# Single-residue swaps in a nanobody against ribosomal protein L7ae

The starting design is a nanobody (VHH) modelled against two helical stretches of the 50S ribosomal protein L7ae from Acidaminobacter.

Target sequence: MNNAFLTLLGFAQKAGKLVAGEDTVHIALKKRKVKLLIVAGDASDNTKDRANQWKASFNVELLDVLDKDTLSQAIGKSNRALIGVVDQGFATQMLKLNRAPETSESEDALVSESPLDADSMEKTGE

Starting nanobody: EVQLVESGGGLVQAGGSLRLSCVASGITSNSFTMAWYRQPPGNERDWVATIERGILVYADSVKGRFTVSRDNAKNTLYLQMNSLEPEDTATYYCWDLRRRIWGQGTLVTVSS

Modelled complex:
């Protein structure tokens, strides 16, 4: 689950669907582009208070997960405690991965997981 | 050395369908972390769709019309494109996130 979450972060960054850093995230929130806030679990109390304040004032979901190093590395940046996801599709899947038991959420790709394409059953880890 | 090769592009009339393939060679199938992008003539490369362990995310402009799938036995990623429109005209690329490499692209032209 964490690996899939981090991989989706990388894809979202490459797709141009993330904003990172407090000022950049705030601008995107004011434009109502942010669909999900992510704050690092080891972020400062001030940063976490700010994220929760924004969750309430902009009515967006907030994930308090992982740490700055892990999040930053997944998006090819450094020292990022706060990330905004600006695409609903990525946001929805990231939320599902964060809450999901390992079984049902990974199967919702009904067309891509056809019996012909059931690759997750065939491959071992890297 | 890993290479990605797209194929299946061509000329099709609006409303038609095409299936693109991206074959990954020189790799293990367990590094199947790829996405589709497209570059319309004279424009930047745009994200189209992502597949990760059965999780699918589509750009709004193709949602409901395009479907991503994969065949791990063949190390192949597919893009099924239905209800094609002239604005879908572009060179289509696959992207391997883990290795940060692009394929060479396959041209899709949709005529009205």
């Amino acid at each position: 689950m964490n690996n899939a979450f981090l991989t989706l972060l990388g894809f979202a960054q490459k797709a141009g669907k993330l904003v990172a850093g407090e000022d950049t995230v705030h601008i995107a929130l004011k434009k109502r582009k942010v669909k999900l806030l992510i704050v690092a679990g080891d972020a400062s109390d001030n940063t976490k208070d700010r994220a929760n304040q924004w969750k309430a004032s902009f009515n967006v979901e907030l994930l308090d997960v992982l740490d700055k190093d892990t999040l930053s590395q997944a998006i090819g940046k450094s020292n990022r405690a706060l990330i905004g996801v600006v695409d609903q599709g990525f946001a929805t899947q990231m939320l599902k991965l964060n809450r999901a038991p390992e079984t049902s959420e990974s199967e919702d790709a009904l067309v891509s997981e056809s019996p012909l394409d059931a690759d997750s059953m065939e491959k071992t880890g890297e | 050395e890993v290479q990605l090769v797209e194929s299946g592009g061509g000329l099709v009339q609006a409303g038609g369908s095409l299936r693109l393939s991206c074959v990954a060679s020189g790799i293990t199938s367990n590094s199947f972390t790829m996405a589709w992008y497209r570059q319309p003539p004279g424009n930047e490369r745009d994200w189209v769709a992502t597949i990760e362990r059965g999780i699918l995310v589509y750009a709004d402009s193709v949602k409901g019309r395009f479907t991503v799938s994969r065949d791990n036995a063949k190390n192949t990623l597919y893009l099924q494109m239905n209800s094609l429109e002239p604005e879908d005209t572009a060179t289509y690329y696959c992207w391997d996130l883990r290795r940060r490499i692009w394929g060479q692209g396959t041209l899709v032209t949709v005529s009205s």

Residues are numbered sequentially along each chain, not by an antibody scheme. All structures and effects on binding are predictions, presumably reasonable ones, and none has been measured.

Binder T33 and A35 (CDR1) and T50 (CDR2) lie against F11 in the target's N-terminal helix. Binder L97 (CDR3) covers T7, G10 and F11, E52 meets T7, and Y37, W95 and W102 flank K14. Binder W47 reaches target A15, K17 and F90. In CDR2, I55 touches target L8, Q93 and L97, L56 touches A109, and V57 rests on G89 and F90.

Each variant makes one swap in the incumbent, the best design so far, and is compared with it.

## 1. L to K at position 97

Binder L97, in CDR3, rests against target T7, G10 and F11. With lysine here, predicted binding is much weaker, and the starting design stays the incumbent. The variant has no reliable placement on the target. A charged side chain is probably a poor cover for this largely nonpolar patch.

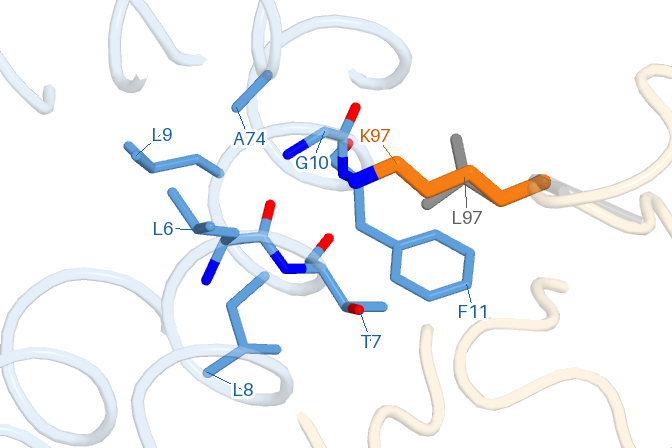
L to K at binder position 97 near target T7, G10 and F11, with the old side chain gray, the new one orange and target residues blue. Here and below, any dashes link polar atoms that lie close in one sampled model; the text counts only contacts that most of the models share.

## 2. T to D at position 33

Binder T33, in CDR1, touches the ring of target F11. The aspartate variant ranks far worse and is dropped. Its binding mode is uncertain. One possibility is that the new carboxylate is unfavorable in this setting, where binder E52 already brings a negative charge to the same helix.

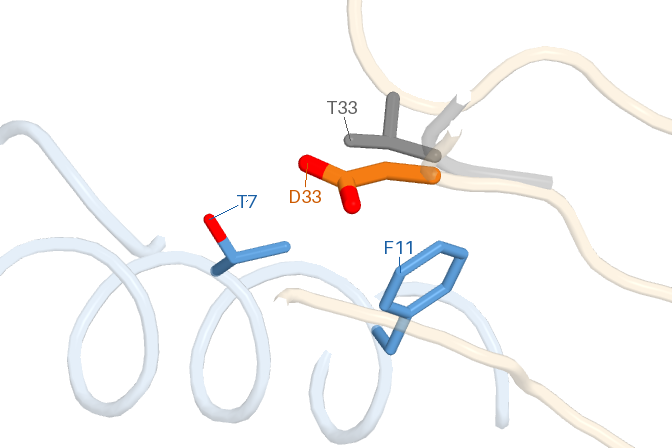
T to D at binder position 33, with target T7 and F11.

## 3. G to F at position 54

Binder G54, in CDR2, only grazes target S106, D108 and A109. Computed binding falls sharply with phenylalanine, so glycine stays. No dependable pose emerges. Glycine allows backbone angles that other residues resist, and this turn may need them.

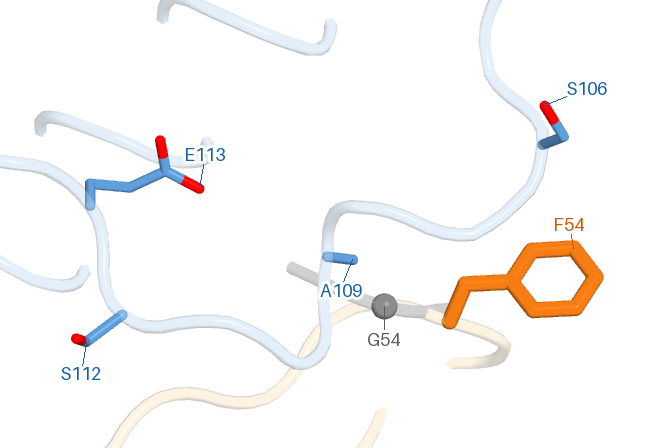
G to F at binder position 54, with target S106, A109, S112 and E113.

## 4. L to Y at position 97

Tyrosine replaces the binder leucine that covers target T7, G10 and F11. The swap is predicted to be strongly deleterious and is not kept. The model cannot place this variant with confidence. A long, rigid ring may fit badly where leucine lies close to the helix.

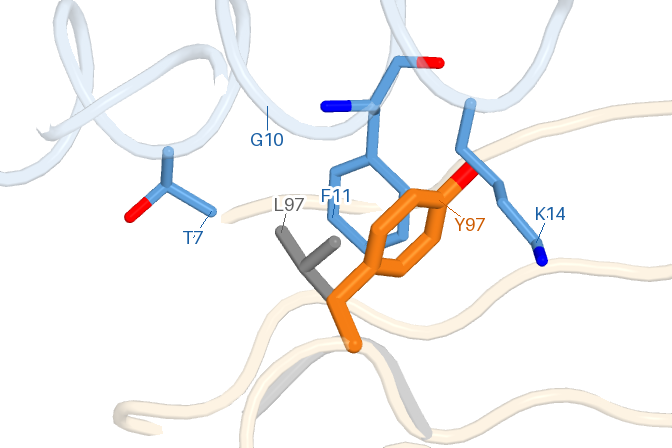
L to Y at binder position 97, with target T7, G10, F11 and K14.

## 5. T to E at position 33

The binder threonine beside target F11 becomes glutamate. This variant ranks far below the incumbent. As with aspartate, the pose is unresolved. Acids of both lengths fare alike, which suggests that negative charge is the difficulty in this background.

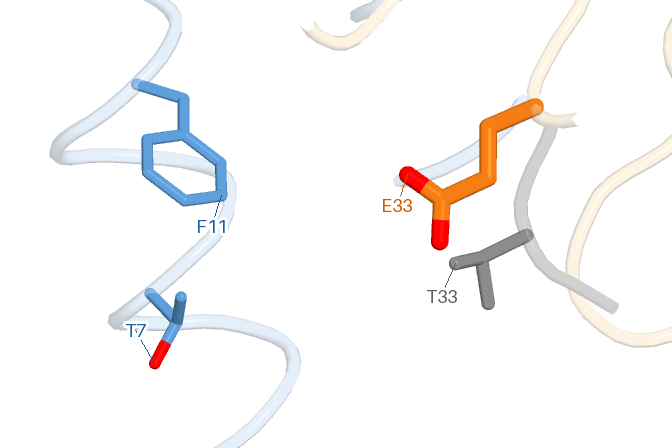
T to E at binder position 33, with target T7 and F11.

## 6. R to H at position 53

Binder R53, in CDR2, makes only glancing contact with target S106. Histidine gives much weaker predicted binding and is discarded. There is no trustworthy pose, and so faint an original contact does not explain the loss.

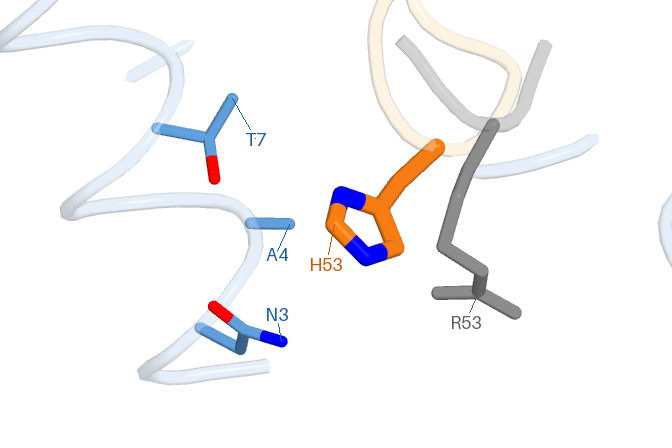
R to H at binder position 53, with target N3, A4 and T7.

## 7. L to M at position 97

Methionine takes over from binder L97, which contacts target T7, G10 and F11. Computed binding goes down steeply, and leucine is retained. The complex is again poorly defined. Methionine is nonpolar and similar in size, so the site seems to select for leucine's branched shape as well as its hydrophobicity.

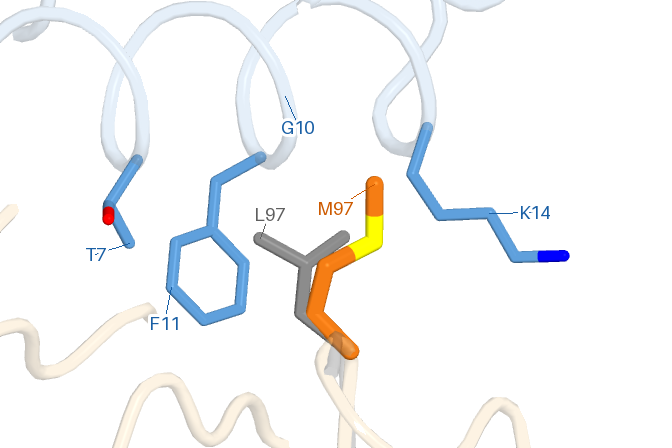
L to M at binder position 97, with target T7, G10, F11 and K14.

## 8. M to R at position 34

Binder M34, in CDR1, scarcely reaches target F11. The arginine variant ranks worse, leaving the incumbent unchanged. It finds no convincing placement. This position usually points into a nanobody's core, where a charge could disturb the support for neighboring T33 and A35.

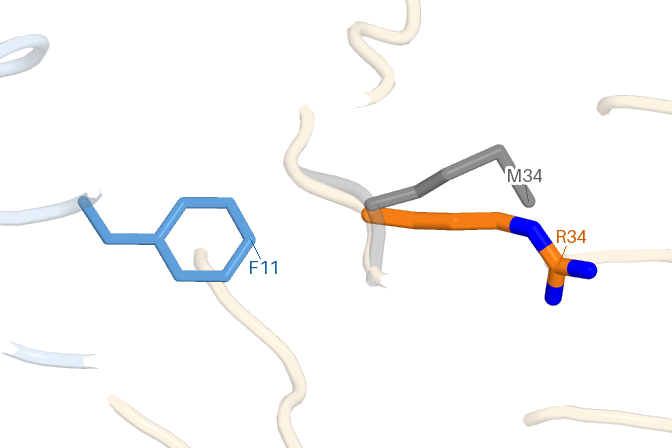
M to R at binder position 34, with target F11.

## 9. S to I at position 29

Binder S29, in CDR1, has no consistent contact with the target. Isoleucine is predicted to be highly deleterious, so serine remains. The resulting pose is uncertain, and the contacts offer no explanation.

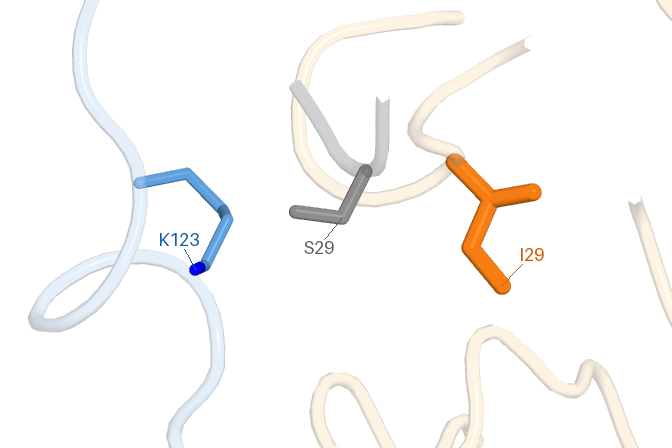
S to I at binder position 29, with target K123.

## 10. L to G at position 56

Binder L56, in CDR2, leans on A109 in the target's C-terminal stretch. With glycine, predicted binding is far weaker, and the swap is rejected. No clear binding mode remains. Glycine removes a nonpolar side chain and may also loosen the backbone between I55 and V57, both of which touch the target.

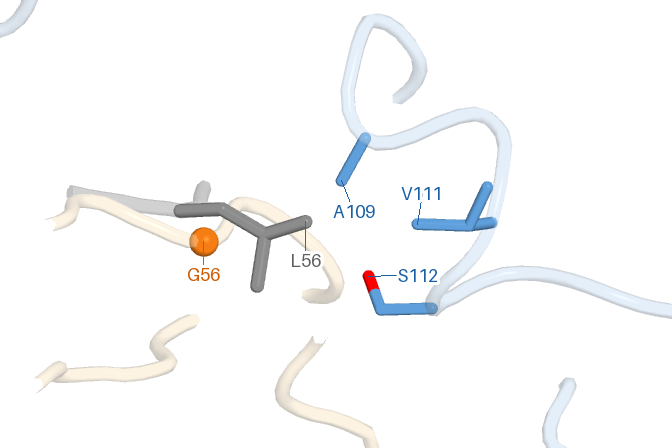
L to G at binder position 56, with target A109, V111 and S112.

## 11. G to A at position 54

Alanine adds a methyl group to binder G54, which brushes target S106, D108 and A109. The variant ranks far worse and is set aside. It too lacks a reliable pose. Since a methyl and a benzyl group both do badly, the turn probably needs glycine's backbone freedom or has no room for a side chain.

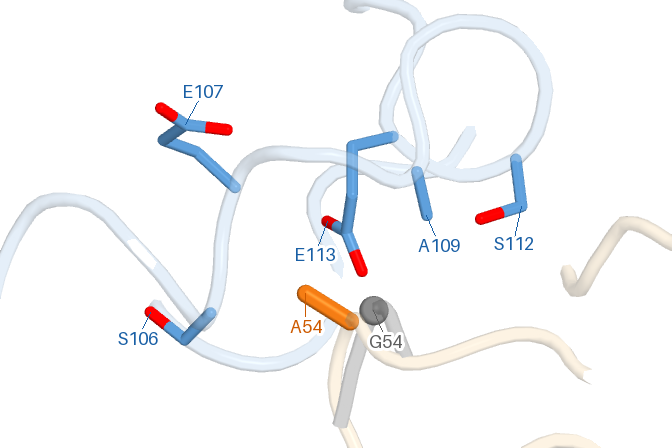
G to A at binder position 54, with target S106, E107 and A109.

## 12. N to H at position 30

Binder N30, in CDR1, forms no lasting contact with the target. Computed binding drops heavily with histidine, and the starting design remains the incumbent. The variant is not placed with any certainty, and no lost contact accounts for the result.

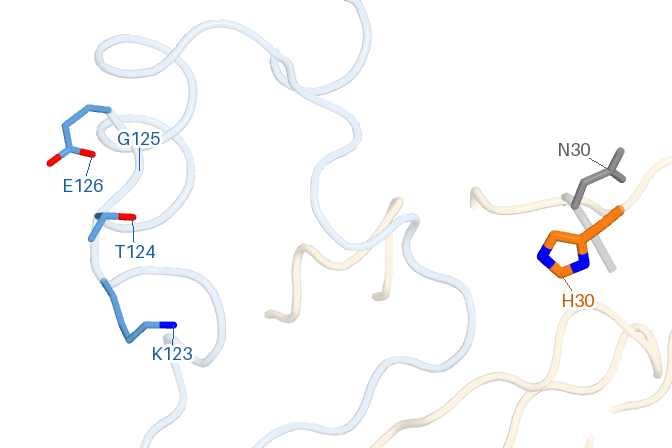
N to H at binder position 30, with target K123, T124, G125 and E126.

## 13. A to V at position 35

Binder A35, in CDR1, sits against target F11. Valine makes predicted binding much weaker and is not carried forward. The model settles on no firm pose. The two extra methyl groups plausibly crowd the space that the F11 ring occupies.

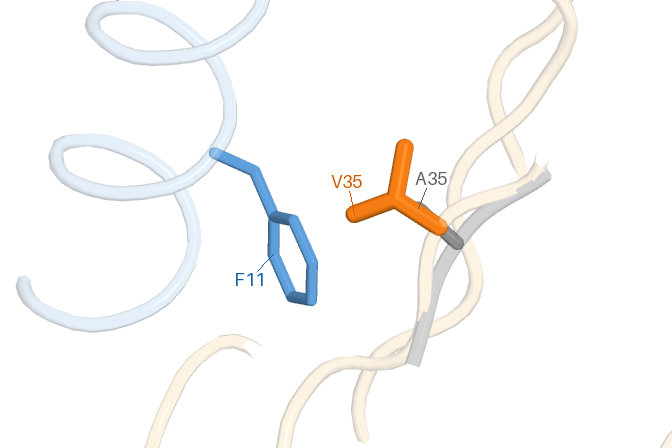
A to V at binder position 35, with target F11.

## 14. E to V at position 52

Binder E52, in CDR2, lies against target T7. The valine variant ranks far better and becomes the incumbent.

The pose shifts, and V52 touches target A4, T7, L8 and F11. Elsewhere, binder L56 leaves A109 and binder L97 leaves G10. The target residues around V52 form an uncharged, mostly nonpolar face spanning two helical turns. Valine can probably bury itself there without the cost of stripping water from a carboxylate, a gain that appears to outweigh the lost contacts.

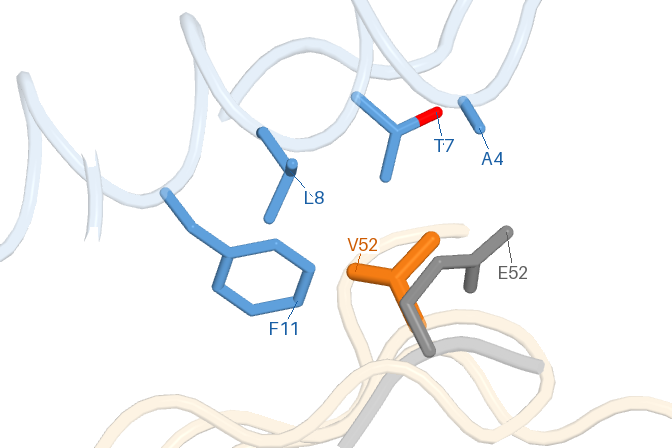
E to V at binder position 52, with target A4, T7, L8 and F11.

## 15. L to T at position 97

In the incumbent, which now carries V52, binder L97 rests on target F11. Threonine is predicted to be strongly deleterious, so the incumbent stands. The variant has no dependable pose. Threonine is shorter and more polar and may leave the ring poorly covered. Together with lysine, tyrosine and methionine, it points to a close fit for leucine.

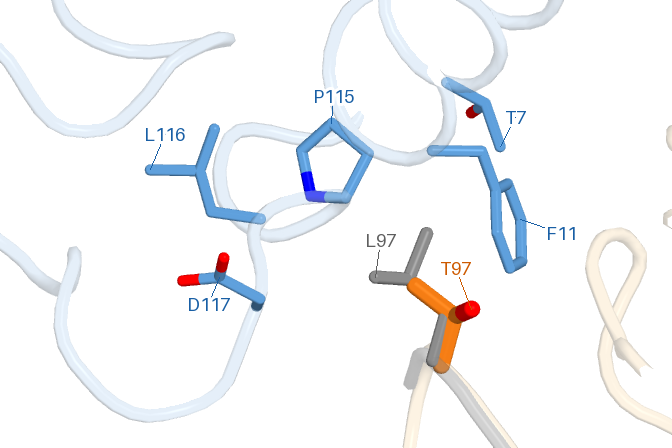
L to T at binder position 97, with target T7, F11, P115, L116 and D117.

## 16. T to D at position 33

This swap is now made alongside V52, where binder T33 touches target T7 and F11. Predicted binding is stronger, and the variant with D33 and V52 becomes the incumbent.

D33 keeps both of threonine's contacts while the pose shifts. Binder Y37 gives up its packing against target K14 and gains a hydrogen bond to the backbone of A15. Binder T50 now reaches F90, and W95 reaches F11. The benefit therefore seems to come from reseating the binder, since D33 gains no partner of its own. The same swap ranks far worse in the starting design, perhaps because an acid at 33 is tolerated only once the charge at 52 is gone.

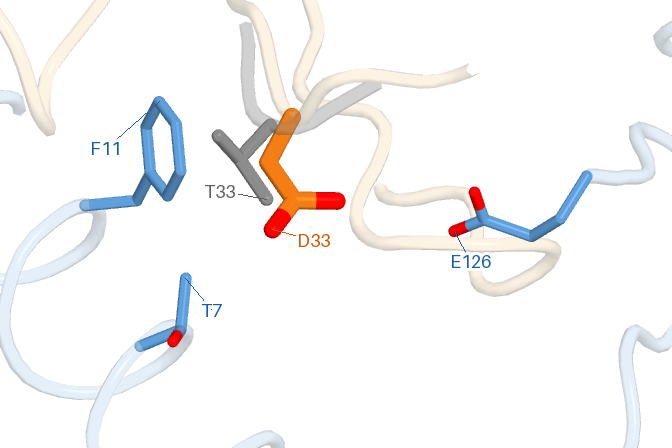
T to D at binder position 33, with target T7, F11 and E126.

## 17. R to S at position 53

Binder R53 now skims target N3, A4, T7 and E105. Serine is predicted to be about neutral, and the incumbent keeps its arginine. The pose shifts, and S53 makes no persistent contact. Arginine's light contacts seem to add little here. The earlier loss with histidine may be specific to that ring or to the starting background.

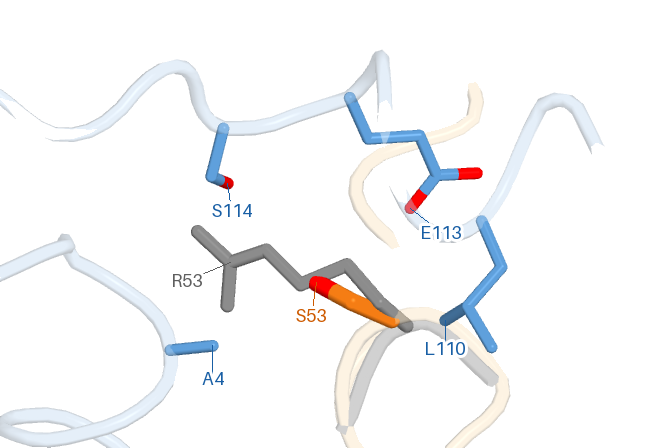
R to S at binder position 53, with target A4, L110, E113 and S114.

## 18. T to V at position 50

Binder T50, in CDR2, contacts target F11 and F90. With valine, computed binding goes far down, and threonine is retained.

V50 touches the same two rings, but the pose moves. Binder Y37 and W47 gain contact with F11, and V57 with Q93. Meanwhile D33 and V52 both lose F11, and Y37 loses its hydrogen bond to the A15 backbone. Valine has nearly threonine's shape, so the hydroxyl may be what helps hold the preferred arrangement.

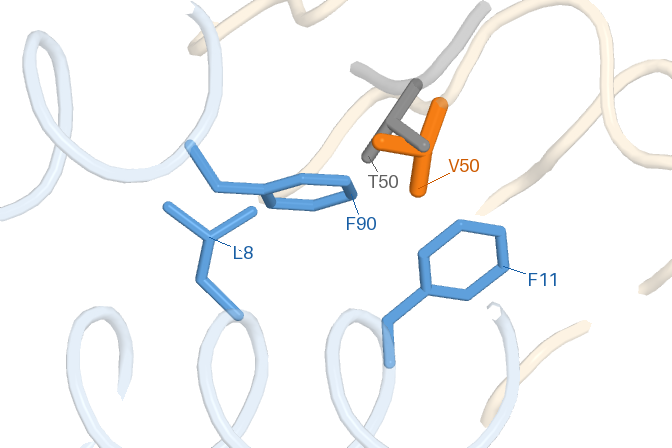
T to V at binder position 50, with target L8, F11 and F90.

## The best design and what the target favors

The best design carries E to V at position 52 and T to D at position 33. It ranks far better than the start, and its interface is predicted with confidence.

Final nanobody: EVQLVESGGGLVQAGGSLRLSCVASGITSNSFDMAWYRQPPGNERDWVATIVRGILVYADSVKGRFTVSRDNAKNTLYLQMNSLEPEDTATYYCWDLRRRIWGQGTLVTVSS

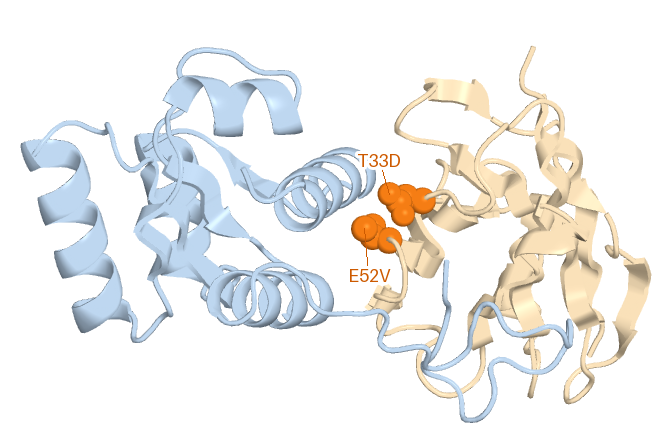
The final complex, with the target pale blue, the binder pale orange and the side chains that differ from the start as orange spheres.

The predictions favor a binder that closely surrounds target F11, here with D33, A35, T50, V52, W95 and L97. They favor a small nonpolar side chain at 52 for the A4, T7 and L8 face, alanine over valine at 35, threonine over valine at 50, and leucine at 97 against G10 and F11. Aspartate at 33 is favored only alongside V52.

Around this center, binder Y37 hydrogen-bonds to the backbone of target K14 and A15, and W95 and W102 lie against K14. Binder W47 and V57 cover F90, while I55 meets target L8, Q93 and L97. These binder positions are not varied, so their requirements are untested, as is the possible repulsion between binder D60 and target D87.

The predictions argue against a charge at 34, 52 or 97, a side chain at 54, and glycine at 56. Added hydrophobicity is not favored everywhere, as positions 35 and 50 show. Even positions with little or no contact, such as 29, 30 and 53, can be sensitive in the starting design, so a swap is best judged in the background that will carry it.